# Nanobody replacements against a DUF4406 domain-containing protein

Target, a DUF4406 domain-containing protein from Gammaproteobacteria: MARISRHKKVYIAGPMSGMVGENRREFHLAADVQRELGHVVLNPATLPAGLSEPEYMSICMPMLMCCDMIYLLDGWEDSNGAKAEYALAKKLGLLIVYQEGTDHEIALIGLGGRL

Starting nanobody (VHH): QVQLVESGGGLVQAGGSLRLSCAASGRIVSYLPMGWFRQAPGKEREFVAVVRRRDLSTDYAHSVKGRFTISRDNAKNTVYLQMNSLKPEDTAVYYCAVLLPLYEGLVTAYWGQGTQVTVSS

In silico complex, binder last:
């Protein structure tokens, strides 16, 4: 039995604006991965299309603030919205997970298969 | 559901080469890092190599660096391990893996069934 708590609340962050389908497919796939790990997922891609950027952020910031963890999709660095969410997650001390992991994390942790 | 099918293992003389392939299926697999691990008799499974989806960056265990090359074809959801200059100590069952980053530096994986590589002296 792992000492690390499971069943975290996870917010999915990543680029949406200007992308095909607002990149919603990628958000839903990431949510599926997190649910397979036993987490509760707060996924902004469940919100309807047609919201302005400020309206979207006004809804999503409280969603993020309810979470224990932020899951960052590839390309998040190029999204002003995702960068704002990252900055808030950092300030709040949320767990940070990248879709592909960091080079250091994968090299050290993938080595063990210890999980 | 993730499914991983390894192929390309076999018996080879020291100094020889083999190329392993792993065909992956499942809706999430193309968005995750893929890699290879190996397990020699009586030893723990150890990391061999990983390749990432986005930038195709790679990392290798020290014992194989310079001799092994990992690559992936995202269109085919297939990862490859080119093993050159093989040594008897490379003898192991080689497992393909899809890596799932967790939190606090933890990672888990979906595993294939493995393919045997035997390097004779």
């Amino acid at each position: 039995m792992a000492r690390i708590s499971r069943h975290k609340k996870v917010y999915i962050a990543g680029p949406m604006s200007g992308m095909v389908g607002e990149n919603r497919r990628e958000f839903h796939l990431a949510a599926d991965v997190q649910r397979e790990l036993g987490h509760v997922v707060l996924n902004p891609a469940t919100l309807p299309a047609g919201l302005s950027e400020p309206e979207y952020m006004s809804i999503c910031m409280p969603m993020l603030m309810c979470c224990d963890m932020i899951y960052l999709l590839d390309g998040w660095e190029d999204s002003n919205g995702a960068k704002a969410e990252y900055a808030l997650a950092k300030k709040l001390g949320l767990l940070i997970v990248y879709q592909e992991g960091t080079d250091h994390e994968i090299a050290l942790i993938g080595l063990g298969g210890r999980l | 559901q993730v499914q991983l099918v390894e192929s390309g293992g076999g018996l080879v003389q020291a100094g020889g080469s083999l190329r392993l392939s792993c065909a992956a299926s499942g809706r999430i697999v193309s968005y995750l890092p893929m890699g290879w691990f190996r397990q020699a008799p009586g030893k723990e499974r150890e990391f061999v190599a990983v390749v990432r989806r986005r930038d195709l960056s790679t990392d290798y265990a020290h014992s194989v660096k310079g001799r092994f090359t990992i690559s992936r074809d995202n269109a085919k959801n297939t990862v490859y391990l080119q093993m050159n200059s093989l040594k008897p100590e490379d003898t192991a069952v080689y497992y393909c893996a899809v890596l799932l980053p967790l939190y606090e530096g933890l990672v888990t994986a979906y595993w294939g069934q493995g393919t045997q590589v035997t390097v004779s002296s």

The site is largely helical, spanning parts of target R25–L37 and Q99–I109, with neighbouring strand and loop residues. Numbering runs sequentially along each chain, with no antibody scheme. All structures and binding effects here are computational predictions, not measurements. The starting nanobody, which cannot be placed reliably on the target, serves as the first lead.

## 1. Y110R

Y110R in CDR3 is predicted to be advantageous. The binder gains a defined pose, in which R110 forms a salt bridge with target E36 and a hydrogen bond to its backbone. A positive charge, which tyrosine lacks, plausibly anchors the loop at this acidic residue. This mutant becomes the current lead.

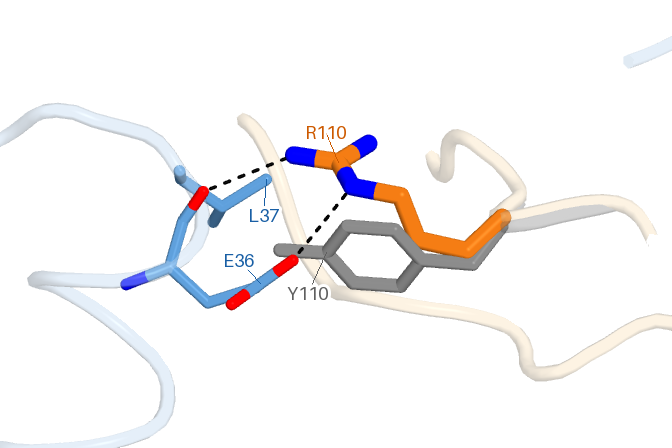
Y110R near target E36 and L37, with the old binder laid onto the new pose (old side chain gray, new orange, target residues blue). Throughout, dashed lines are the polar contacts of just the one model drawn; the text counts only contacts that most of the models share.

## 2. L99N

L99N in CDR3 is expected to reduce affinity sharply. The leucine rests against target I106; with asparagine, no reliable pose emerges. A polar amide is probably a poor partner for that hydrocarbon surface. L99 stays.

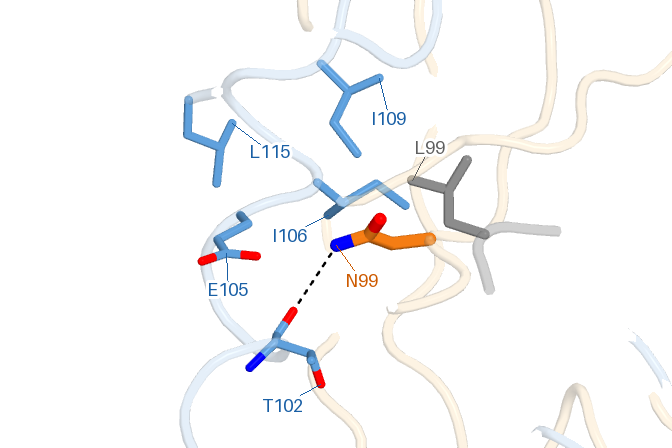
L99N with target T102, E105, I106 and I109.

## 3. R53F and R54P

Together, the CDR2 replacements R53F and R54P are predicted to be very damaging. Binder R53 pairs with target E26 and D74, and R54 with target D74 and E100. The mutant's placement becomes uncertain, perhaps through lost charge or proline's backbone restriction; the two replacements cannot be separated. Both arginines stay.

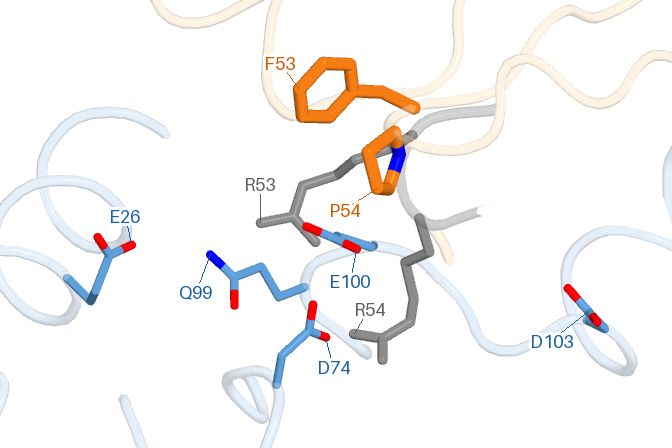
R53F and R54P among target E26, D74, E100 and D103.

## 4. R52N and L100V

With R52N in CDR2 and L100V in CDR3, the nanobody is predicted to bind much worse. Binder R52 lies against target A107, and binder L100 against target L37. Shortening either could loosen the fit, and the pair leaves no dependable pose. Neither is kept.

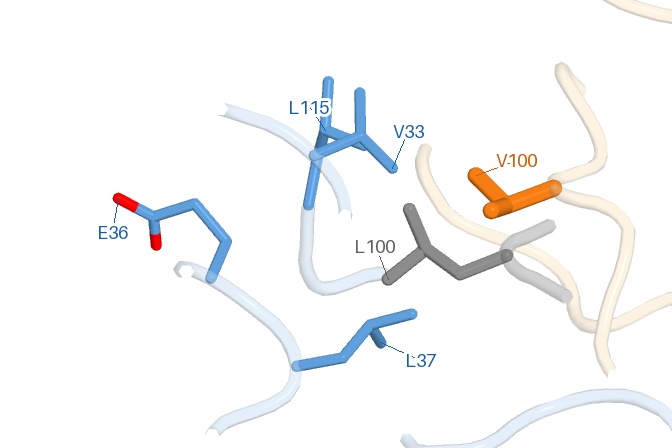
L100V beside target V33, E36 and L37.

## 5. R27K and L102D

R27K in CDR1 with L102D in CDR3 is computed to be highly favorable. Binder position 27 trades contact with target L29 for a salt bridge to target D32. Where binder L102 only grazed target L37, M69 and V97, aspartate sits against L37 and hydrogen-bonds to target H39.

Binder Y103 also gains target R6, while binder P101 exchanges target V33 for I106. Better polar pairing may explain the gain, though this mutant cannot apportion it. Both replacements enter the current lead.

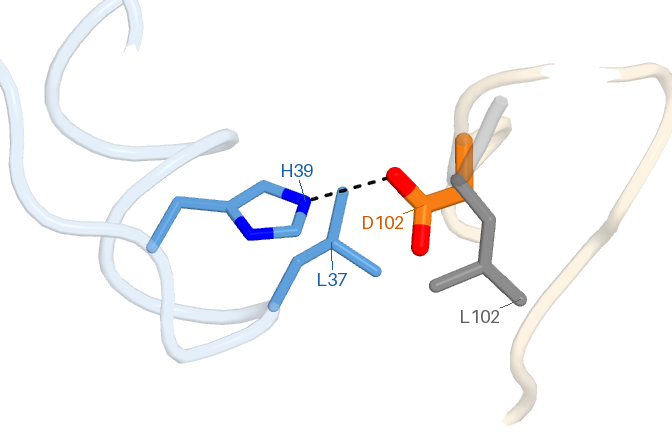
L102D next to target L37 and H39.

## 6. R54S and Y103R

Combining R54S in CDR2 with Y103R in CDR3 is predicted to be severely harmful. Binder R54 bridges to target D74 and D103. Binder Y103 hydrogen-bonds to the target R6 backbone and nestles among R6, K8, H39, M69 and L95. The mutant has no trustworthy pose. Serine drops the salt bridges, and arginine brings positive charge to a basic patch, so either could contribute. The current lead stands.

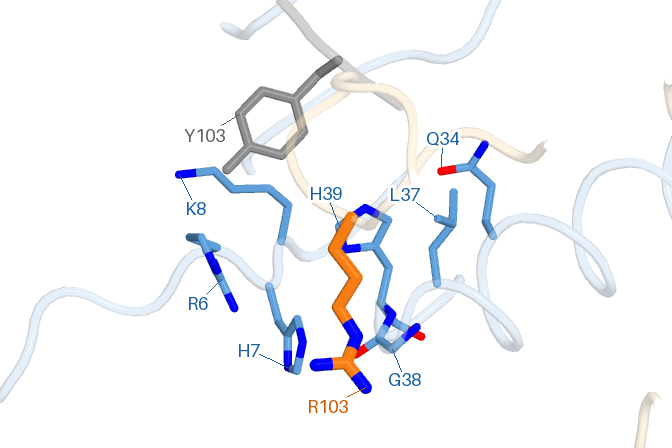
Y103R near target R6, K8 and H39, with the mutant laid onto the earlier design's pose.

## 7. V107H

V107H in CDR3 is computed to be unfavorable. Valine contacts target E105, I106, I109 and L115, whereas histidine retains only I106. The pose shifts, gaining some contacts but separating framework F47 from target I109. The larger polar ring seems ill suited to this mostly hydrophobic patch. V107 stays.

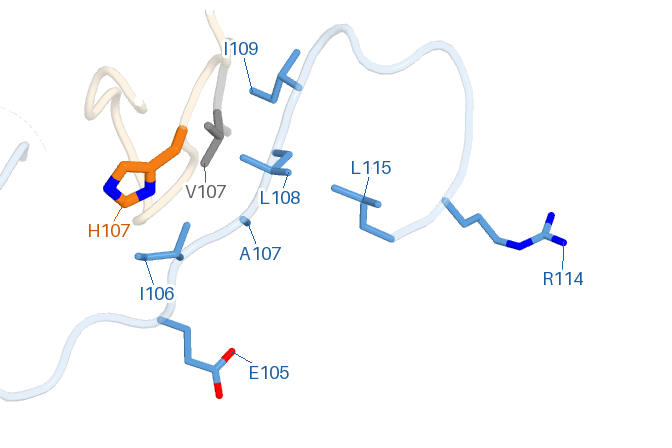
V107H with target E105, I106, I109 and L115.

## 8. P33S and V50I

P33S in CDR1 plus V50I in CDR2 is expected to enhance affinity. Serine gives up most of proline's contact with target I106, and position 50 only skims that residue before and after. These local contacts do not explain the gain. Elsewhere, binder V2 meets target E36, and binder R53 forms a salt bridge with target D103. The pair is carried forward.

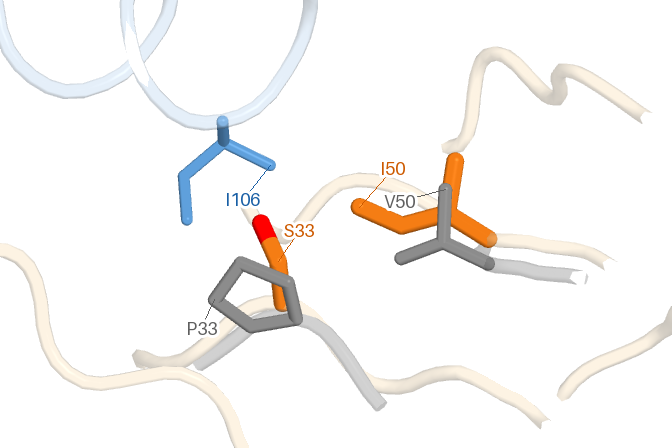
P33S and V50I around target I106.

## 9. R52P

R52P in CDR2 is predicted to be tolerated, with little change either way. Arginine lies along target I106 and A107, while proline makes no consistent contact, suggesting that this packing is dispensable. The current lead keeps R52.

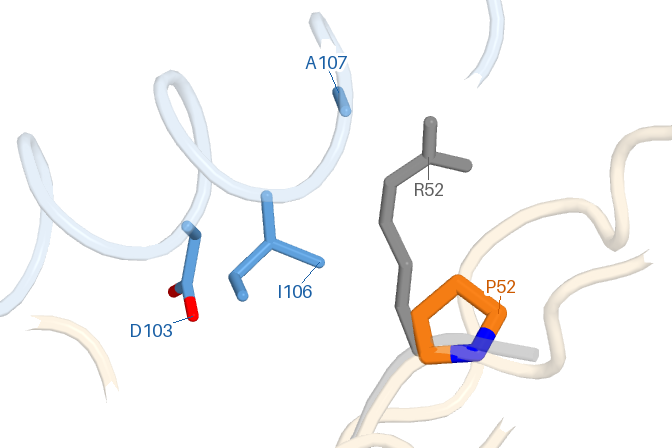
R52P near target D103, I106 and A107.

## 10. K27R

Reverting CDR1 with K27R is predicted to be harmless but no improvement. Both residues form a salt bridge with target D32, and framework E44 gains one with target R114. Either positive side chain seems to serve, which indirectly points to L102D as the main contributor in mutant 5. K27 stays.

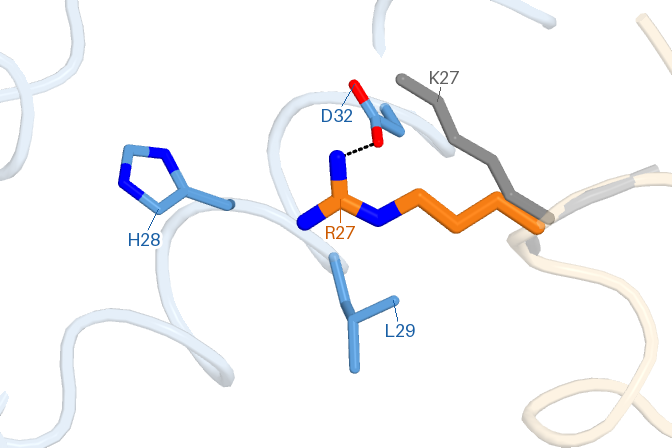
K27R beside target H28, L29 and D32.

## 11. D102E and A109I

The CDR3 pair D102E and A109I is expected to reduce affinity greatly. Glutamate keeps contact with target L37 but loses aspartate's hydrogen bond to target H39, and neighbouring binder Y103 loses its bond to the target R6 backbone. Isoleucine, like alanine, only brushes target L115. Extra bulk at either position may disturb the loop. Both are dropped.

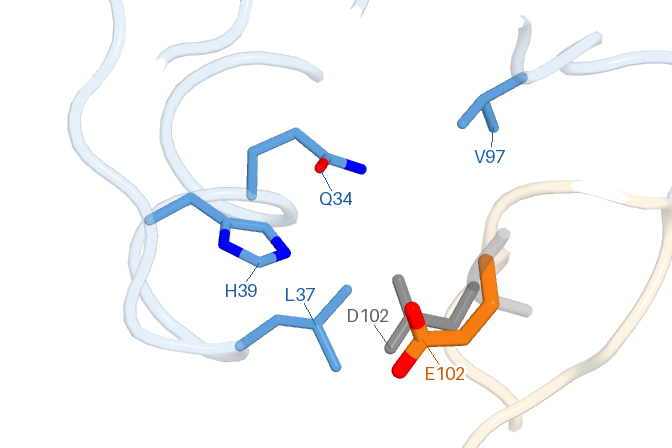
D102E with target Q34, L37 and H39.

## 12. D102L and R110Y

Restoring two starting CDR3 residues, D102L and R110Y, is computed to be strongly unfavorable. Neither the bond to target H39 nor the salt bridge to target E36 can form, and the pose becomes unreliable. This fits a role for these polar anchors without ranking them. The current lead is unchanged.

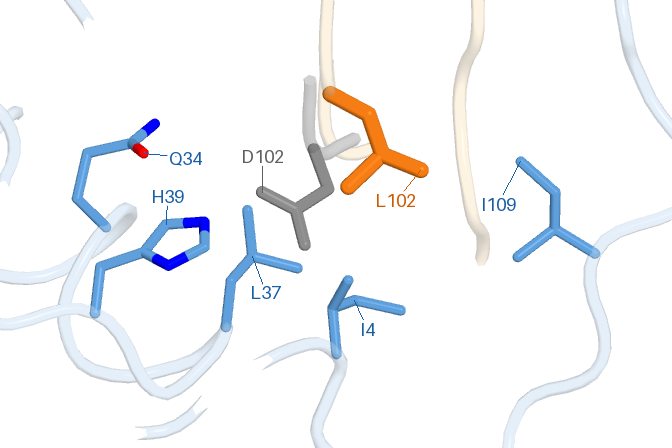
D102L near target Q34, L37 and H39.

## 13. G105Y

The CDR3 mutant G105Y is predicted to bind far worse. Glycine makes only glancing contact with target E105 and R114; tyrosine instead meets target Y98. Contacts rearrange, with binder R53 exchanging target D103 for D74 and framework F47 leaving target G110. The loop may need glycine's small size or flexibility, and G105 stays.

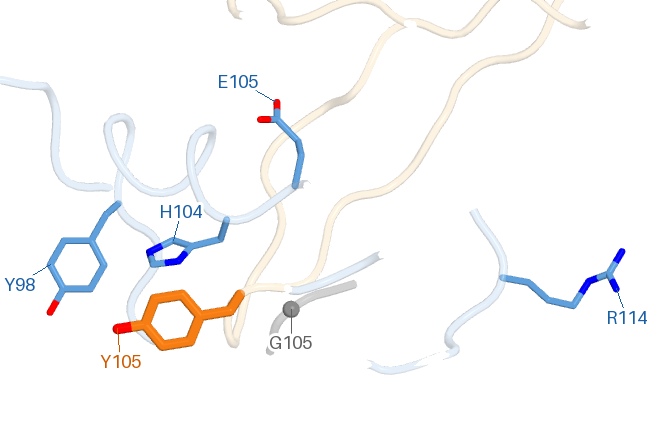
G105Y among target Y98, E105 and R114.

## 14. Y103N

Y103N in CDR3 is predicted to be highly damaging. Tyrosine hydrogen-bonds to target R6, including its backbone, and fits against K8, H39, M69 and L95. Asparagine offers only a bond to H39, while binder D102 loses its own hold on target H39 and L37. The amide appears too small to replace the ring and is not kept.

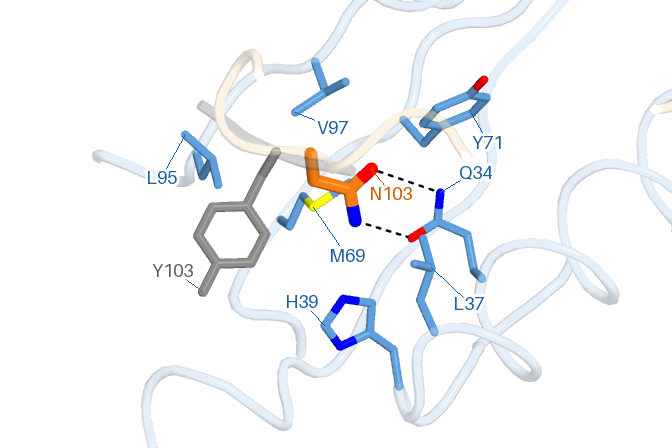
Y103N with target L37, H39, M69 and L95.

## 15. Y103H

Y103H, at the same position, is also expected to reduce affinity steeply. Histidine preserves the bond to the target R6 backbone and contact with K8, M69 and L95, but loses the other R6 bond and the contact with H39. A smaller ring seems insufficient; tyrosine's reach and hydroxyl may both matter. Y103 stays.

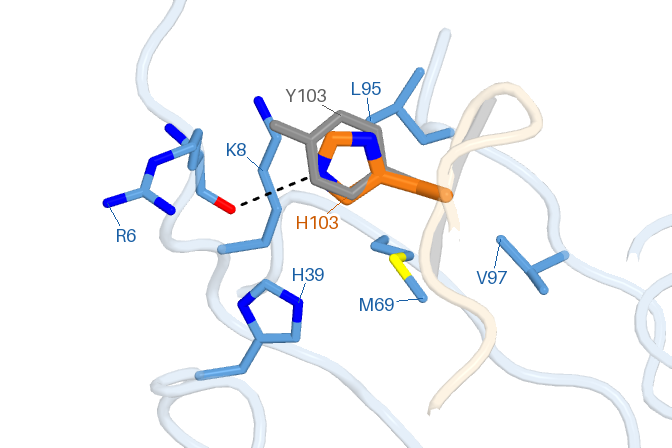
Y103H among target R6, K8, H39, M69 and L95.

## 16. Y31R and V107A

Y31R in CDR1 with V107A in CDR3 is predicted to be harmful. Binder Y31 hydrogen-bonds to target R25; arginine gains a salt bridge to target E26 but puts like charge beside R25. Alanine loses valine's contact with target I106 and only grazes I109 and L115. The pose shifts, possibly from repulsion, poorer packing or both. Neither is carried forward.

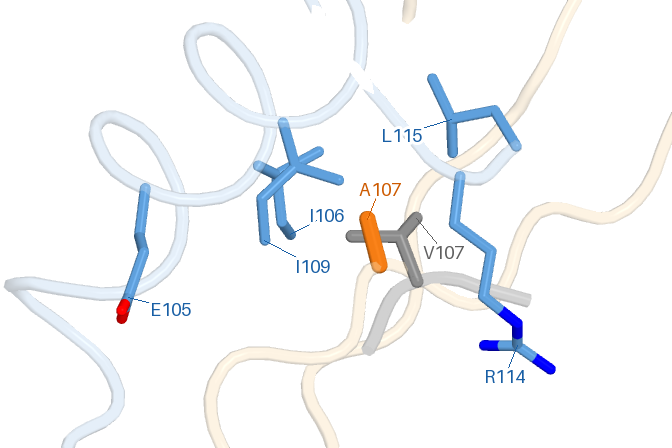
V107A near target I106, I109 and L115.

## 17. L106N

L106N in CDR3 is computed to be very unfavorable. Leucine has only marginal contact with target R6 and R114, and asparagine has none that persists, so direct contacts hardly explain the penalty. Binder Y103 loses its grip on target H39 and the R6 backbone, suggesting that leucine supports the loop's shape. L106 stays.

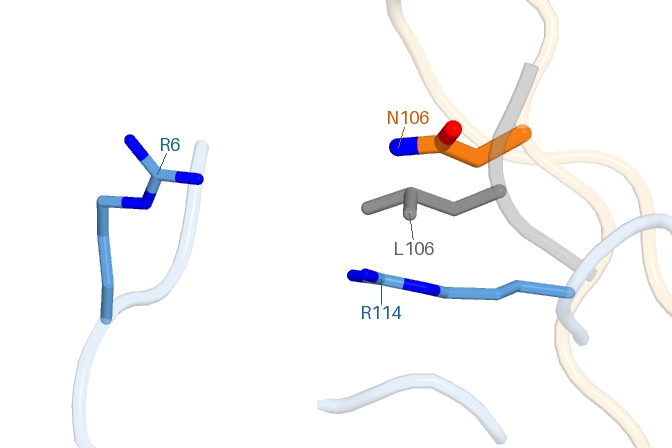
L106N with target R6 and R114.

## 18. R54F

R54F in CDR2 is predicted to bind worse. Phenylalanine lies against target D74 but cannot reproduce arginine's salt bridge, so this acidic spot probably prefers a positive partner. Binder D102 gains a salt bridge to target R6, while binder V2 and F47 lose target E36 and I109, respectively. R54 stays.

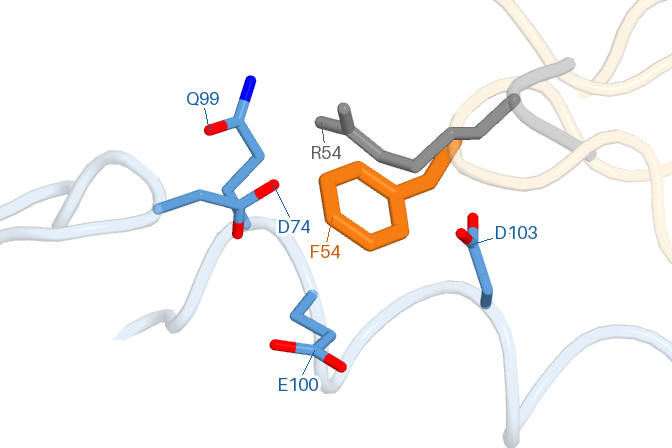
R54F near target D74, E100 and D103.

## The final design

The best design is mutant 8, carrying R27K, P33S, V50I, L102D and Y110R. It has a confidently modelled interface and is predicted to bind far better than the start.

Final sequence: QVQLVESGGGLVQAGGSLRLSCAASGKIVSYLSMGWFRQAPGKEREFVAIVRRRDLSTDYAHSVKGRFTISRDNAKNTVYLQMNSLKPEDTAVYYCAVLLPDYEGLVTARWGQGTQVTVSS

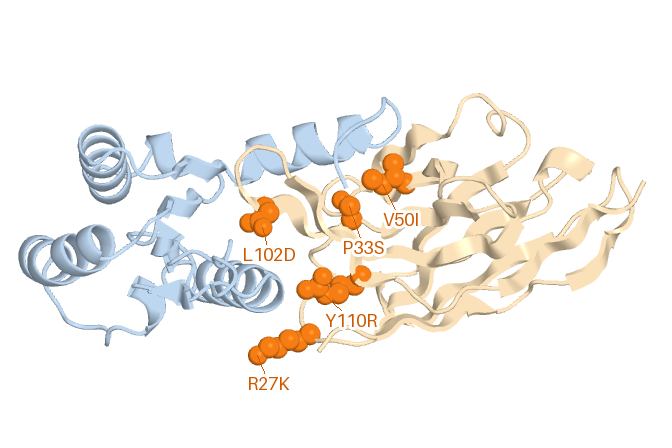
The final complex, target pale blue and binder pale orange, with side chains that differ from the start as orange spheres.

## What this target wants

The predictions favor positive side chains facing the target's acidic residues: binder R110 at E36, lysine or arginine 27 at D32, R53 at D103 and R54 at D74. They also favor binder D102 at target H39, beside a tyrosine at 103 that spans target R6, K8, H39, M69 and L95.

Hydrophobic contacts complete the modelled interface: binder L99 and V107 at target I106, binder L100 at target L37, and framework F37, F47 and W111 around target I109 and L115. Binder position 52 appears forgiving.

The predictions argue against polar residues at binder 99, 106 or 107, smaller substitutes for Y103, bulk at G105 and loss of charge at R54. Even CDR3 residues with little target contact deserve care, since they may hold the anchoring side chains in place.